# Side-chain swaps in a minibinder against a bacterial molybdenum cofactor biosynthesis protein

Target sequence: MASLLGISYKVVKRGPMLETSNALVTTTTGVAQDIFGKPSKRQVTVLSAEQWQQACDHLNIDLPWTTRRSNLLIEGLQFGADSVGKVLNIGELQLHITGETDPCKKMELAQPGLETALTPDWRGGITCRVLNDANINIGDTVHLTEQLTLI

Starting binder, 82 residues: SAEVARAARATAQLVAILQERLRLMEPGMRAFQAEYDRSRARGAGRRELEEIIRENEEIHRGLEEFLRETQERLAALRRQLQ

Predicted starting complex, target first:
Amino acid sequence: MASLLGISYKVVKRGPMLETSNALVTTTTGVAQDIFGKPSKRQVTVLSAEQWQQACDHLNIDLPWTTRRSNLLIEGLQFGADSVGKVLNIGELQLHITGETDPCKKMELAQPGLETALTPDWRGGITCRVLNDANINIGDTVHLTEQLTLI
Amino acid sequence: SAEVARAARATAQLVAILQERLRLMEPGMRAFQAEYDRSRARGAGRRELEEIIRENEEIHRGLEEFLRETQERLAALRRQLQ
Repeated sequence: MASLLGISYKVVKRGPMLETSNALVTTTTGVAQDIFGKPSKRQVTVLSAEQWQQACDHLNIDLPWTTRRSNLLIEGLQFGADSVGKVLNIGELQLHITGETDPCKKMELAQPGLETALTPDWRGGITCRVLNDANINIGDTVHLTEQLTLI
Repeated sequence: SAEVARAARATAQLVAILQERLRLMEPGMRAFQAEYDRSRARGAGRRELEEIIRENEEIHRGLEEFLRETQERLAALRRQLQ
């Protein structure tokens, strides 16, 4: 069973990630008060705990998931190219998966080797667009569906 | 109508979110400006800080415009309810 493990956001570009146990997510503002929450293909970023762990294992180091600067941490799912176009359900929230969150050079500044470790197998996570307004809580059930399930 | 009332409540909620977002940005923006001022006083290179400041100022300006537009929409919806 997949579940929501973490919620984070930033309130100023290049500022620290702030963690919370619950958040309002909206189609117009994204996760909580995230500065990058306006509608776009990259409105919400999601990280798989297992894929993050694979990158950390490659480096033989423990890093908090917020080092990736993603909005949501999910346990029990792994993402790949076949995830694009599906709907990620988190409690009542629906997110349309739009692509991969490409690792950026800033990850190398955070930890030598991290950009390379995140590159394979979509370890750096996915980008999403918000489909509805909902509140989410750590522990919410998570699952994938095809877009056609809402008719 | 009930639909206009729902839109007004959602729009009022968005106004509150945008106001809080602007408020939350400001301490971090001040911190970047202070670091820039210290760096300038030392004569150190500061191009990365200049970019960070400019980008945050642009985002803040965009949020101010969005807030203004949203407040205008809210006022219009409230007039329809009268």

The site on this molybdenum cofactor biosynthesis protein consisted largely of loops. One target stretch offered nonpolar Val11 and Val12 beside positively charged Lys13 and Arg14, while another, around Thr29 to Ile35, mixed polar and nonpolar groups. The binder faced them with two helices.

All structures and binding effects here were computed rather than measured, and may be mistaken. Each step made one swap in the current lead, the best design up to that point, and was compared with it.

## Step 1: Glu51Tyr

Glu51, on binder helix 2, only grazed target Arg14 before it was swapped for tyrosine. Predicted affinity decreased, and the starting design remained the current lead. The variant could not be placed reliably on the target. Even without close contact, the lost negative charge may have complemented the arginine.

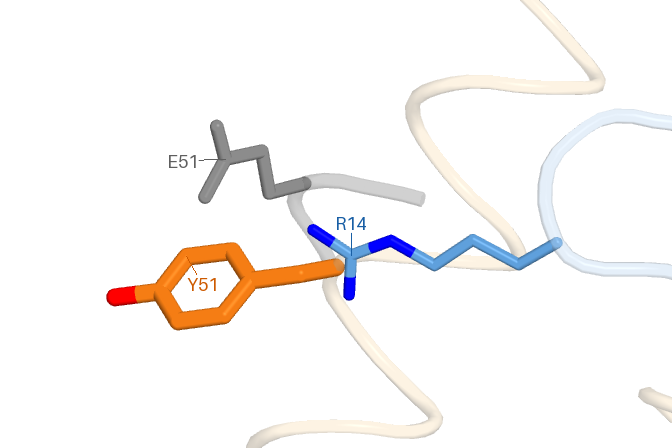
Glu51Tyr near target Arg14, with the old side chain in gray, the new one in orange and target residues in blue. Each close-up shows one of several predicted models, with close polar atoms joined by dashes; the text follows the consensus of the predictions, so the two can differ.

## Step 2: Glu55Gly

Glycine replaced Glu55, a helix 2 residue that lay against target Lys13 and formed salt bridges with both Lys13 and Arg14. The calculation strongly disfavored the swap, leaving the binding geometry uncertain. Glycine probably cost both the charge pairing and some helix stability, so Glu55 stayed.

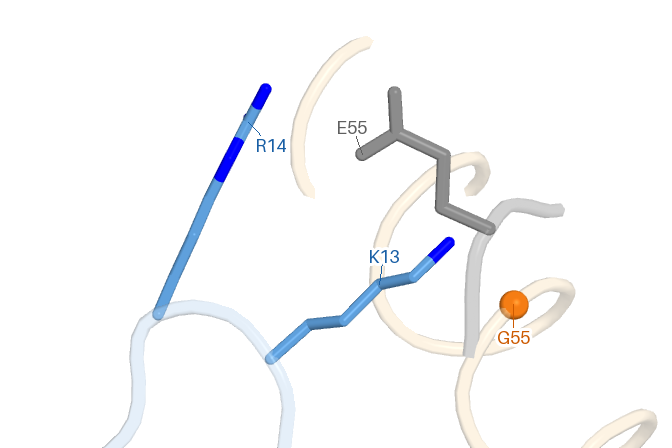
Glu55Gly beside target Lys13 and Arg14.

## Step 3: Arg21Glu

On helix 1, Arg21 hydrogen-bonded to target Gln33 and to the backbone of Thr29, Ala32 and Asp34. Swapping it for glutamate was expected to hurt binding, and arginine was kept. No dependable complex emerged. Arginine can donate hydrogen bonds to several backbone carbonyls at once, which glutamate presumably could not reproduce.

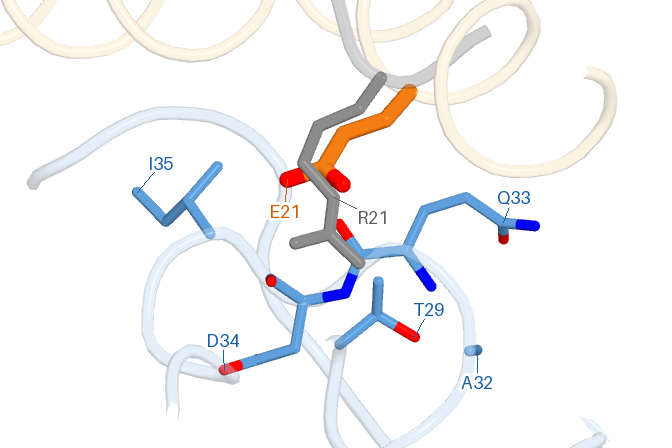
Arg21Glu with target Thr29, Ala32, Gln33, Asp34 and Ile35.

## Step 4: Phe32Asp

Aspartate took the place of Phe32, whose ring extended from helix 1 to rest on target Val12 and Arg14. Predicted affinity fell sharply, and the swap was dropped. The variant's position was unresolved, but any attraction to the arginine seemed a poor substitute for a broad nonpolar surface.

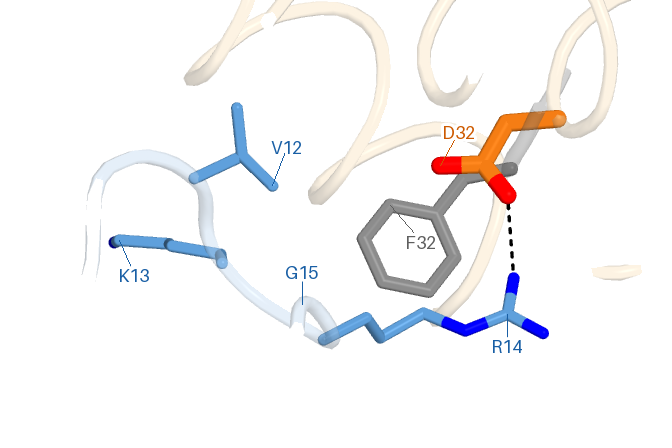
Phe32Asp beside target Val12, Lys13, Arg14 and Gly15.

## Step 5: Ile59Asn

Ile59 on helix 2 nestled against target Lys13 and Ile35. Its swap to asparagine was heavily disfavored by the calculation and was discarded. With no trustworthy arrangement to inspect, one plausible reason was that a polar amide poorly matched the target's isoleucine and the hydrocarbon stem of its lysine.

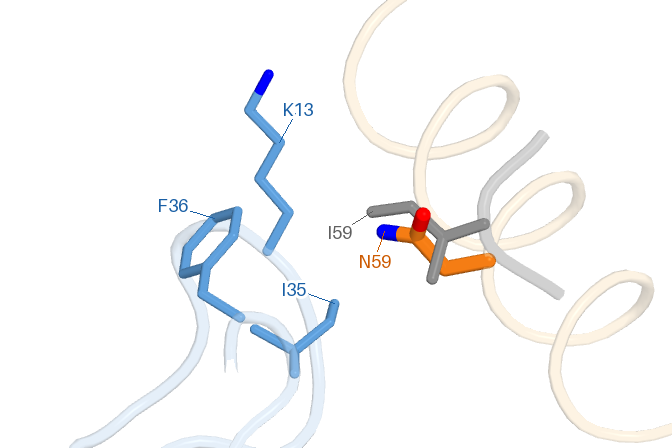
Ile59Asn with target Lys13, Ile35 and Phe36.

## Step 6: Met29Ala

This step shortened Met29, a helix 1 residue in marginal contact with target Val12, to alanine. The swap was expected to hurt greatly, so methionine stayed. The variant had no well-defined placement, and the faint original contact did not explain so large a loss.

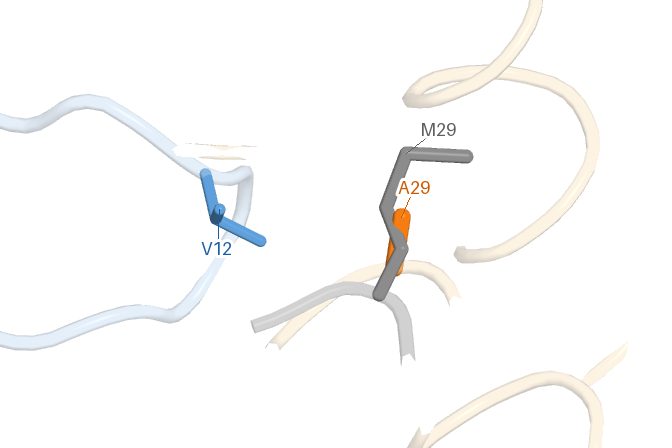
Met29Ala near target Val12.

## Step 7: Thr70Val

Thr70 on helix 2, which had no persistent contact with the target, became the similarly shaped valine. Predicted affinity increased, and this variant became the current lead. Val70 made no lasting contact either, so the interface offered no explanation. Exchanging a hydroxyl for a methyl group may have improved packing within the binder.

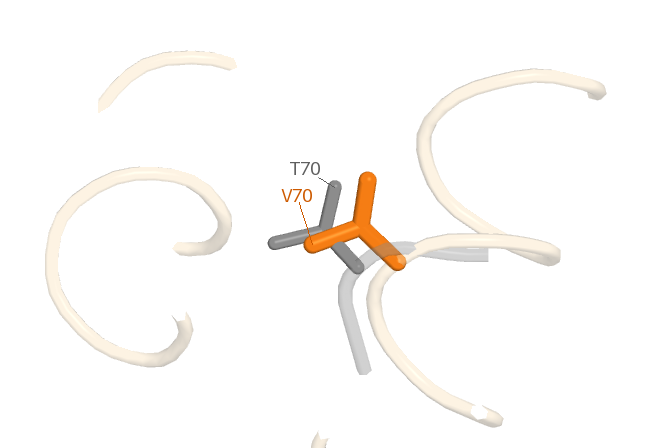
Thr70Val, with no target residue close enough to be drawn.

## Step 8: Met25Glu

In the lead now carrying Val70, glutamate replaced Met25, which reached from helix 1 to target Ile35. Predicted affinity decreased steeply, and Met25 was retained. No convincing bound structure was obtained. Placing a charge against a nonpolar side chain probably carried a high cost in lost hydration.

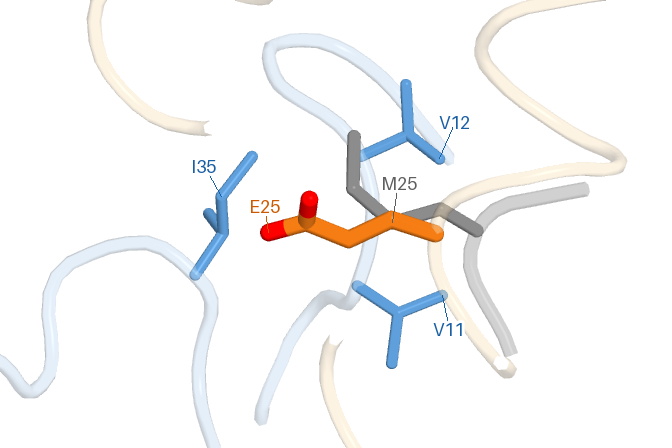
Met25Glu among target Val11, Val12 and Ile35.

## Step 9: Gly28Ala

Gly28 on helix 1 just brushed target Val12, and the swap to alanine gave it a methyl group. The calculation disfavored the change, so glycine stayed. Both Ala28 and binder Met25 now packed against target Val12, gains that did not explain the result. Added contact need not mean a better fit.

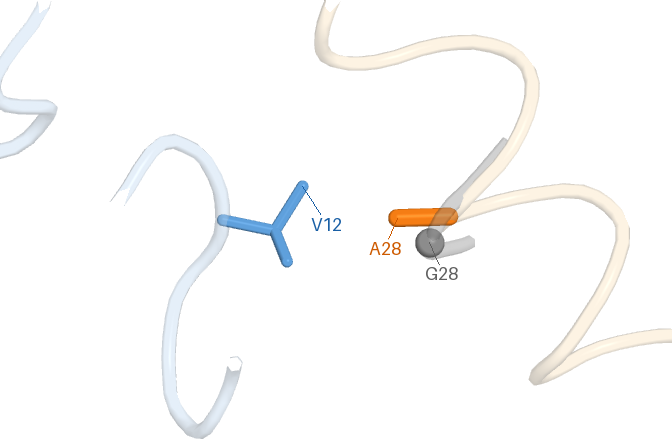
Gly28Ala next to target Val12.

## Step 10: Met25Leu

Binder Met25, the partner of target Ile35, was next swapped for leucine. This was expected to hurt substantially and was not kept. The binding mode was uncertain. Since both glutamate and leucine fared badly, nonpolar character alone seemed insufficient, and methionine's flexible, unbranched shape may have mattered too.

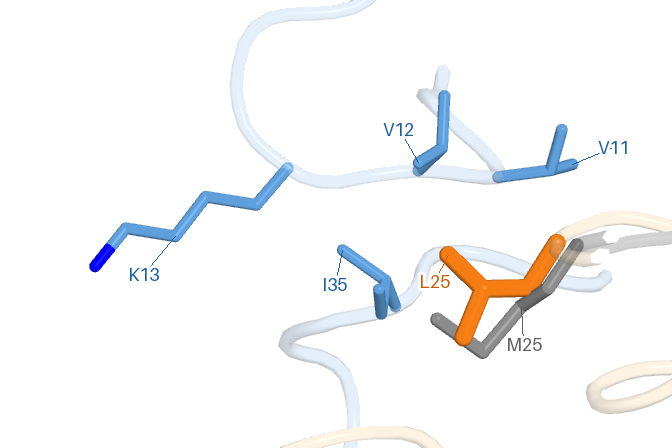
Met25Leu laid onto the earlier design's pose, with target Val11, Val12, Lys13 and Ile35.

## Step 11: Ala10Ser

Serine replaced Ala10, a helix 1 residue without a steady partner on the target. Predicted affinity decreased, leaving the current lead unchanged. Ser10 also lacked a partner, so contacts gave no reason. Serine's weaker tendency to form helices was one possibility.

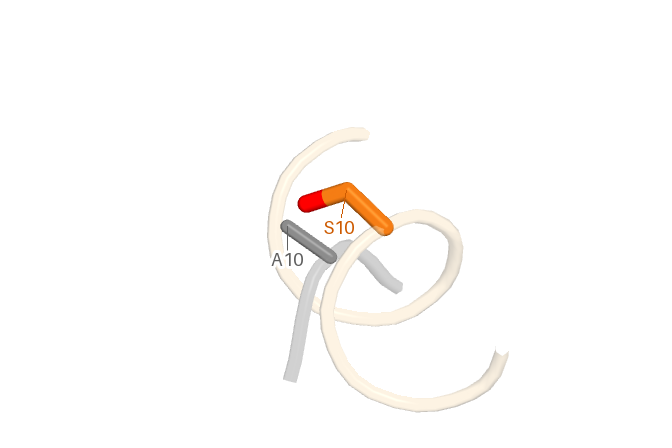
Ala10Ser, with no target residue near enough to appear.

## Step 12: Ile52Tyr

Ile52 on helix 2 leaned on target Arg14 and was swapped for tyrosine. The calculation strongly disfavored this variant, which was set aside. It could not be positioned with confidence. Although aromatic rings often stack on arginine, this one may have been too bulky for the space.

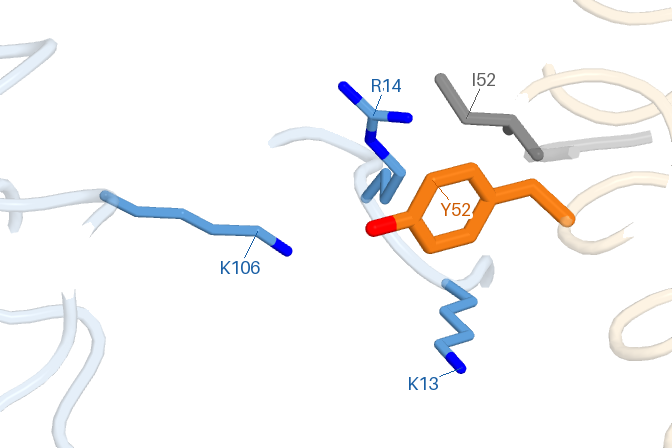
Ile52Tyr with target Lys13, Arg14 and Lys106.

## Step 13: Leu24Phe

Binder Leu24, lying against target Val11 and Gln33 from helix 1, became phenylalanine. The swap was expected to hurt, and leucine was retained. The ring kept both contacts and binder Met25 gained one with target Val12, but binder Arg21 lost its hydrogen bond to target Gln33. The larger side chain may have disturbed its polar neighbors.

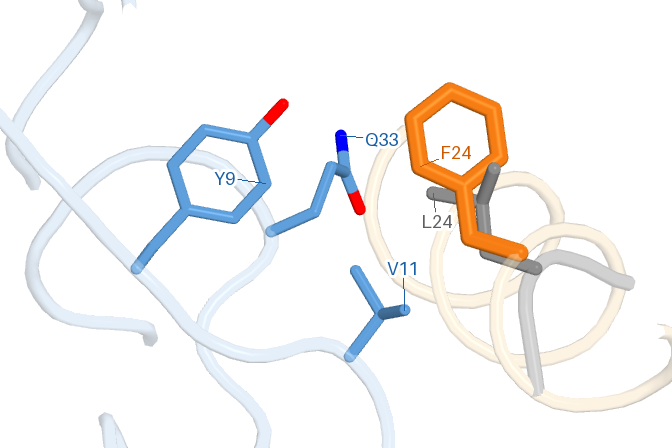
Leu24Phe beside target Tyr9, Val11 and Gln33.

## Step 14: Glu55Arg

Arginine reversed the charge of binder Glu55, the salt-bridge partner of target Lys13 and Arg14. Predicted affinity dropped greatly, and the swap was rejected. No reliable complex was available, though repulsion seemed likely. Together with the glycine variant, this suggested that the negative charge itself was valuable.

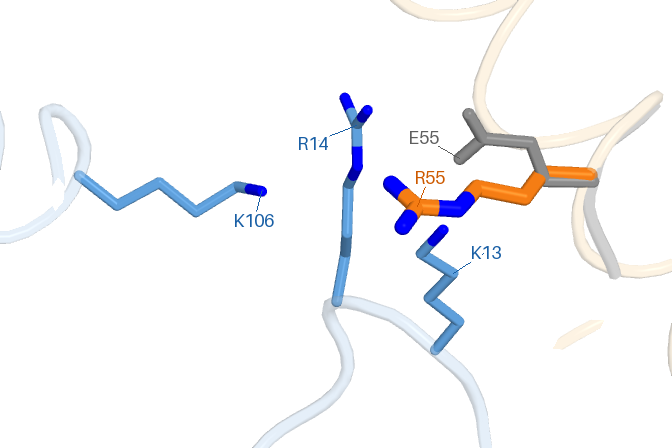
Glu55Arg overlaid on the earlier design's pose, with target Lys13, Arg14 and Lys106.

## Step 15: Ile59Met

Methionine was tried in place of binder Ile59, which contacted target Lys13 and Ile35. The calculation disfavored it by a wide margin, so isoleucine stayed. How the variant would sit remained unclear. With asparagine also disfavored, the position appeared to need isoleucine's branched shape as well as its nonpolar surface.

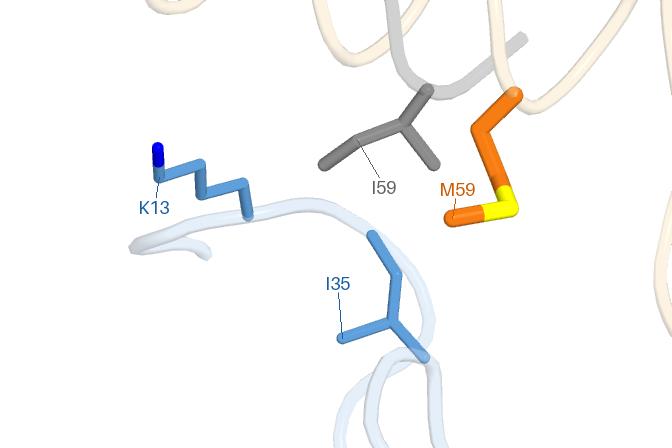
Ile59Met near target Lys13 and Ile35.

## Step 16: Leu14Asp

Leu14 on helix 1 rested against target Thr28 in the current lead and was swapped for aspartate. Predicted affinity increased greatly, and the variant, carrying both Asp14 and Val70, became the current lead.

Asp14 hydrogen-bonded to target Thr26 and Thr28 while packing against Thr28 and Thr29. Nearby, binder Gln13, Leu18 and Arg21 gained packing contacts with target Leu24, Thr29 and Asp34, respectively. A short carboxylate can accept hydrogen bonds that leucine cannot, which probably suited this threonine-rich patch and let the helix settle more closely.

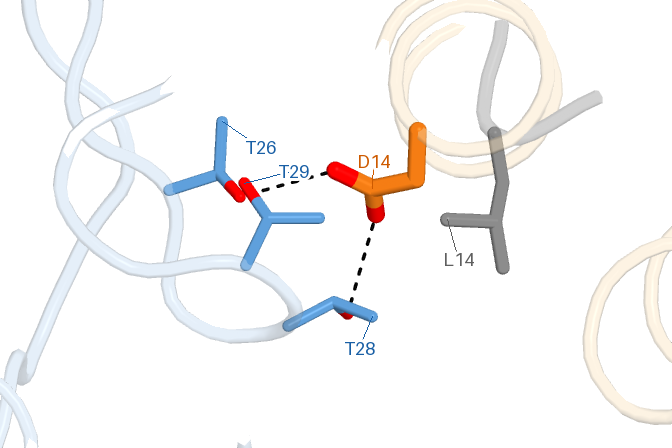
Leu14Asp with target Thr26, Thr28 and Thr29.

## Step 17: Ile17Glu

In the new lead, Ile17 on helix 1 sat against target Thr29 and Ala32. Swapping it for glutamate was expected to hurt severely, and the change was dropped. The modelled placement was unreliable. Glutamate may have sacrificed nonpolar packing while putting another negative charge one turn from binder Asp14.

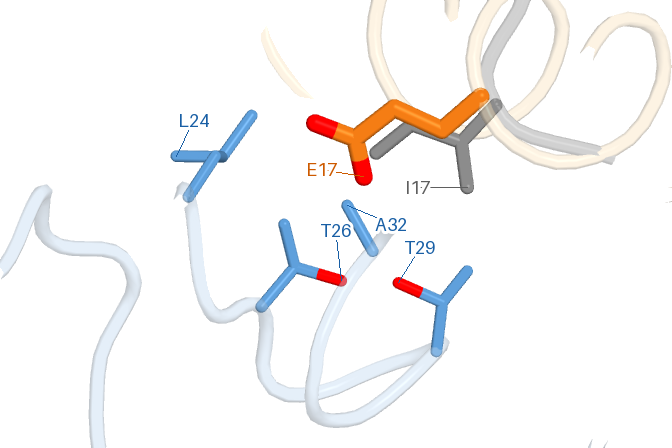
Ile17Glu superimposed on the earlier design's pose, with target Leu24, Thr26, Thr29 and Ala32.

## Step 18: Ile17Ala

The same binder isoleucine, against target Thr29 and Ala32, was trimmed to alanine. Predicted affinity decreased, and Ile17 stayed. Ala17 scarcely reached target Thr29. Binder Phe66 gained contact with target Pro39, but binder Gln13 lost target Leu24, and binder Asp14 lost its hydrogen bond to target Thr26. Both swaps here suggested that isoleucine's nonpolar bulk helped seat this part of the helix.

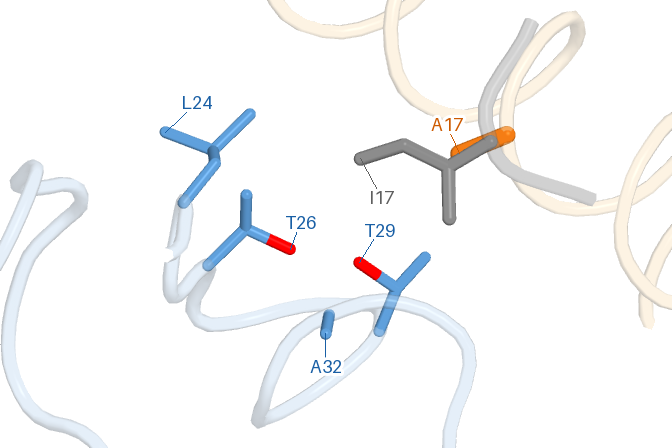
Ile17Ala with target Leu24, Thr26, Thr29 and Ala32.

## The design with Leu14Asp and Thr70Val

The best design overall carried Leu14Asp and Thr70Val, and its predicted affinity was far higher than that of the start. Its interface was modelled with confidence.

Final sequence: SAEVARAARATAQDVAILQERLRLMEPGMRAFQAEYDRSRARGAGRRELEEIIRENEEIHRGLEEFLREVQERLAALRRQLQ

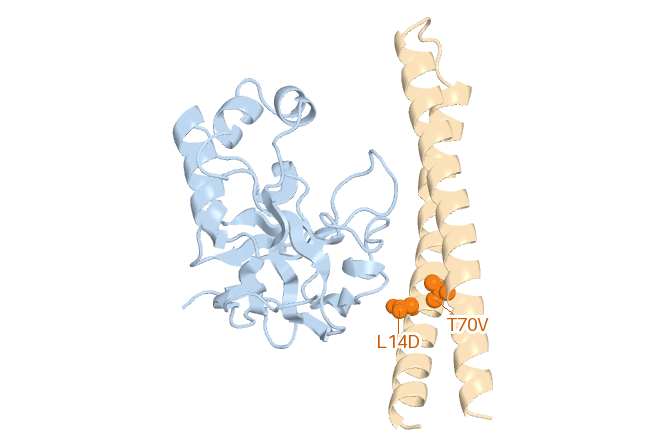
The whole final complex, with the target in pale blue, the binder in pale orange and the Leu14Asp and Thr70Val side chains as orange spheres.

## What the predictions favored against this target

On helix 1, the predictions favored a short hydrogen-bond acceptor, Asp14, facing target Thr26 and Thr28, and a long donor, Arg21, reaching the target backbone at Thr29, Val31, Ala32 and Asp34. Nonpolar side chains accompanied them: Ile17 against target Thr29 and Ala32, flexible Met25 against target Ile35, and aromatic Phe32 against target Val12 and Arg14.

On helix 2, they favored negative charge and snug packing around target Lys13 and Arg14. Glu55 paired with that arginine, Ile52 lay against it, and Ile59 met target Lys13 and Phe36. Binder Glu48 also formed a salt bridge with target Arg14, and binder Asn56 hydrogen-bonded to the target Lys13 backbone, although neither was varied. Away from direct contact, Val70 was preferred to threonine and Ala10 to serine.

The calculations argued against removing the binder's acids at 51 and 55, reversing the charge at 21, putting polar groups at 17, 25, 32 or 59, adding bulk at 24, 28 or 52, and trimming 17 or 29. Even conservative nonpolar swaps at 25 and 59 were strongly disfavored, suggesting that this target called for a match in shape as well as chemistry.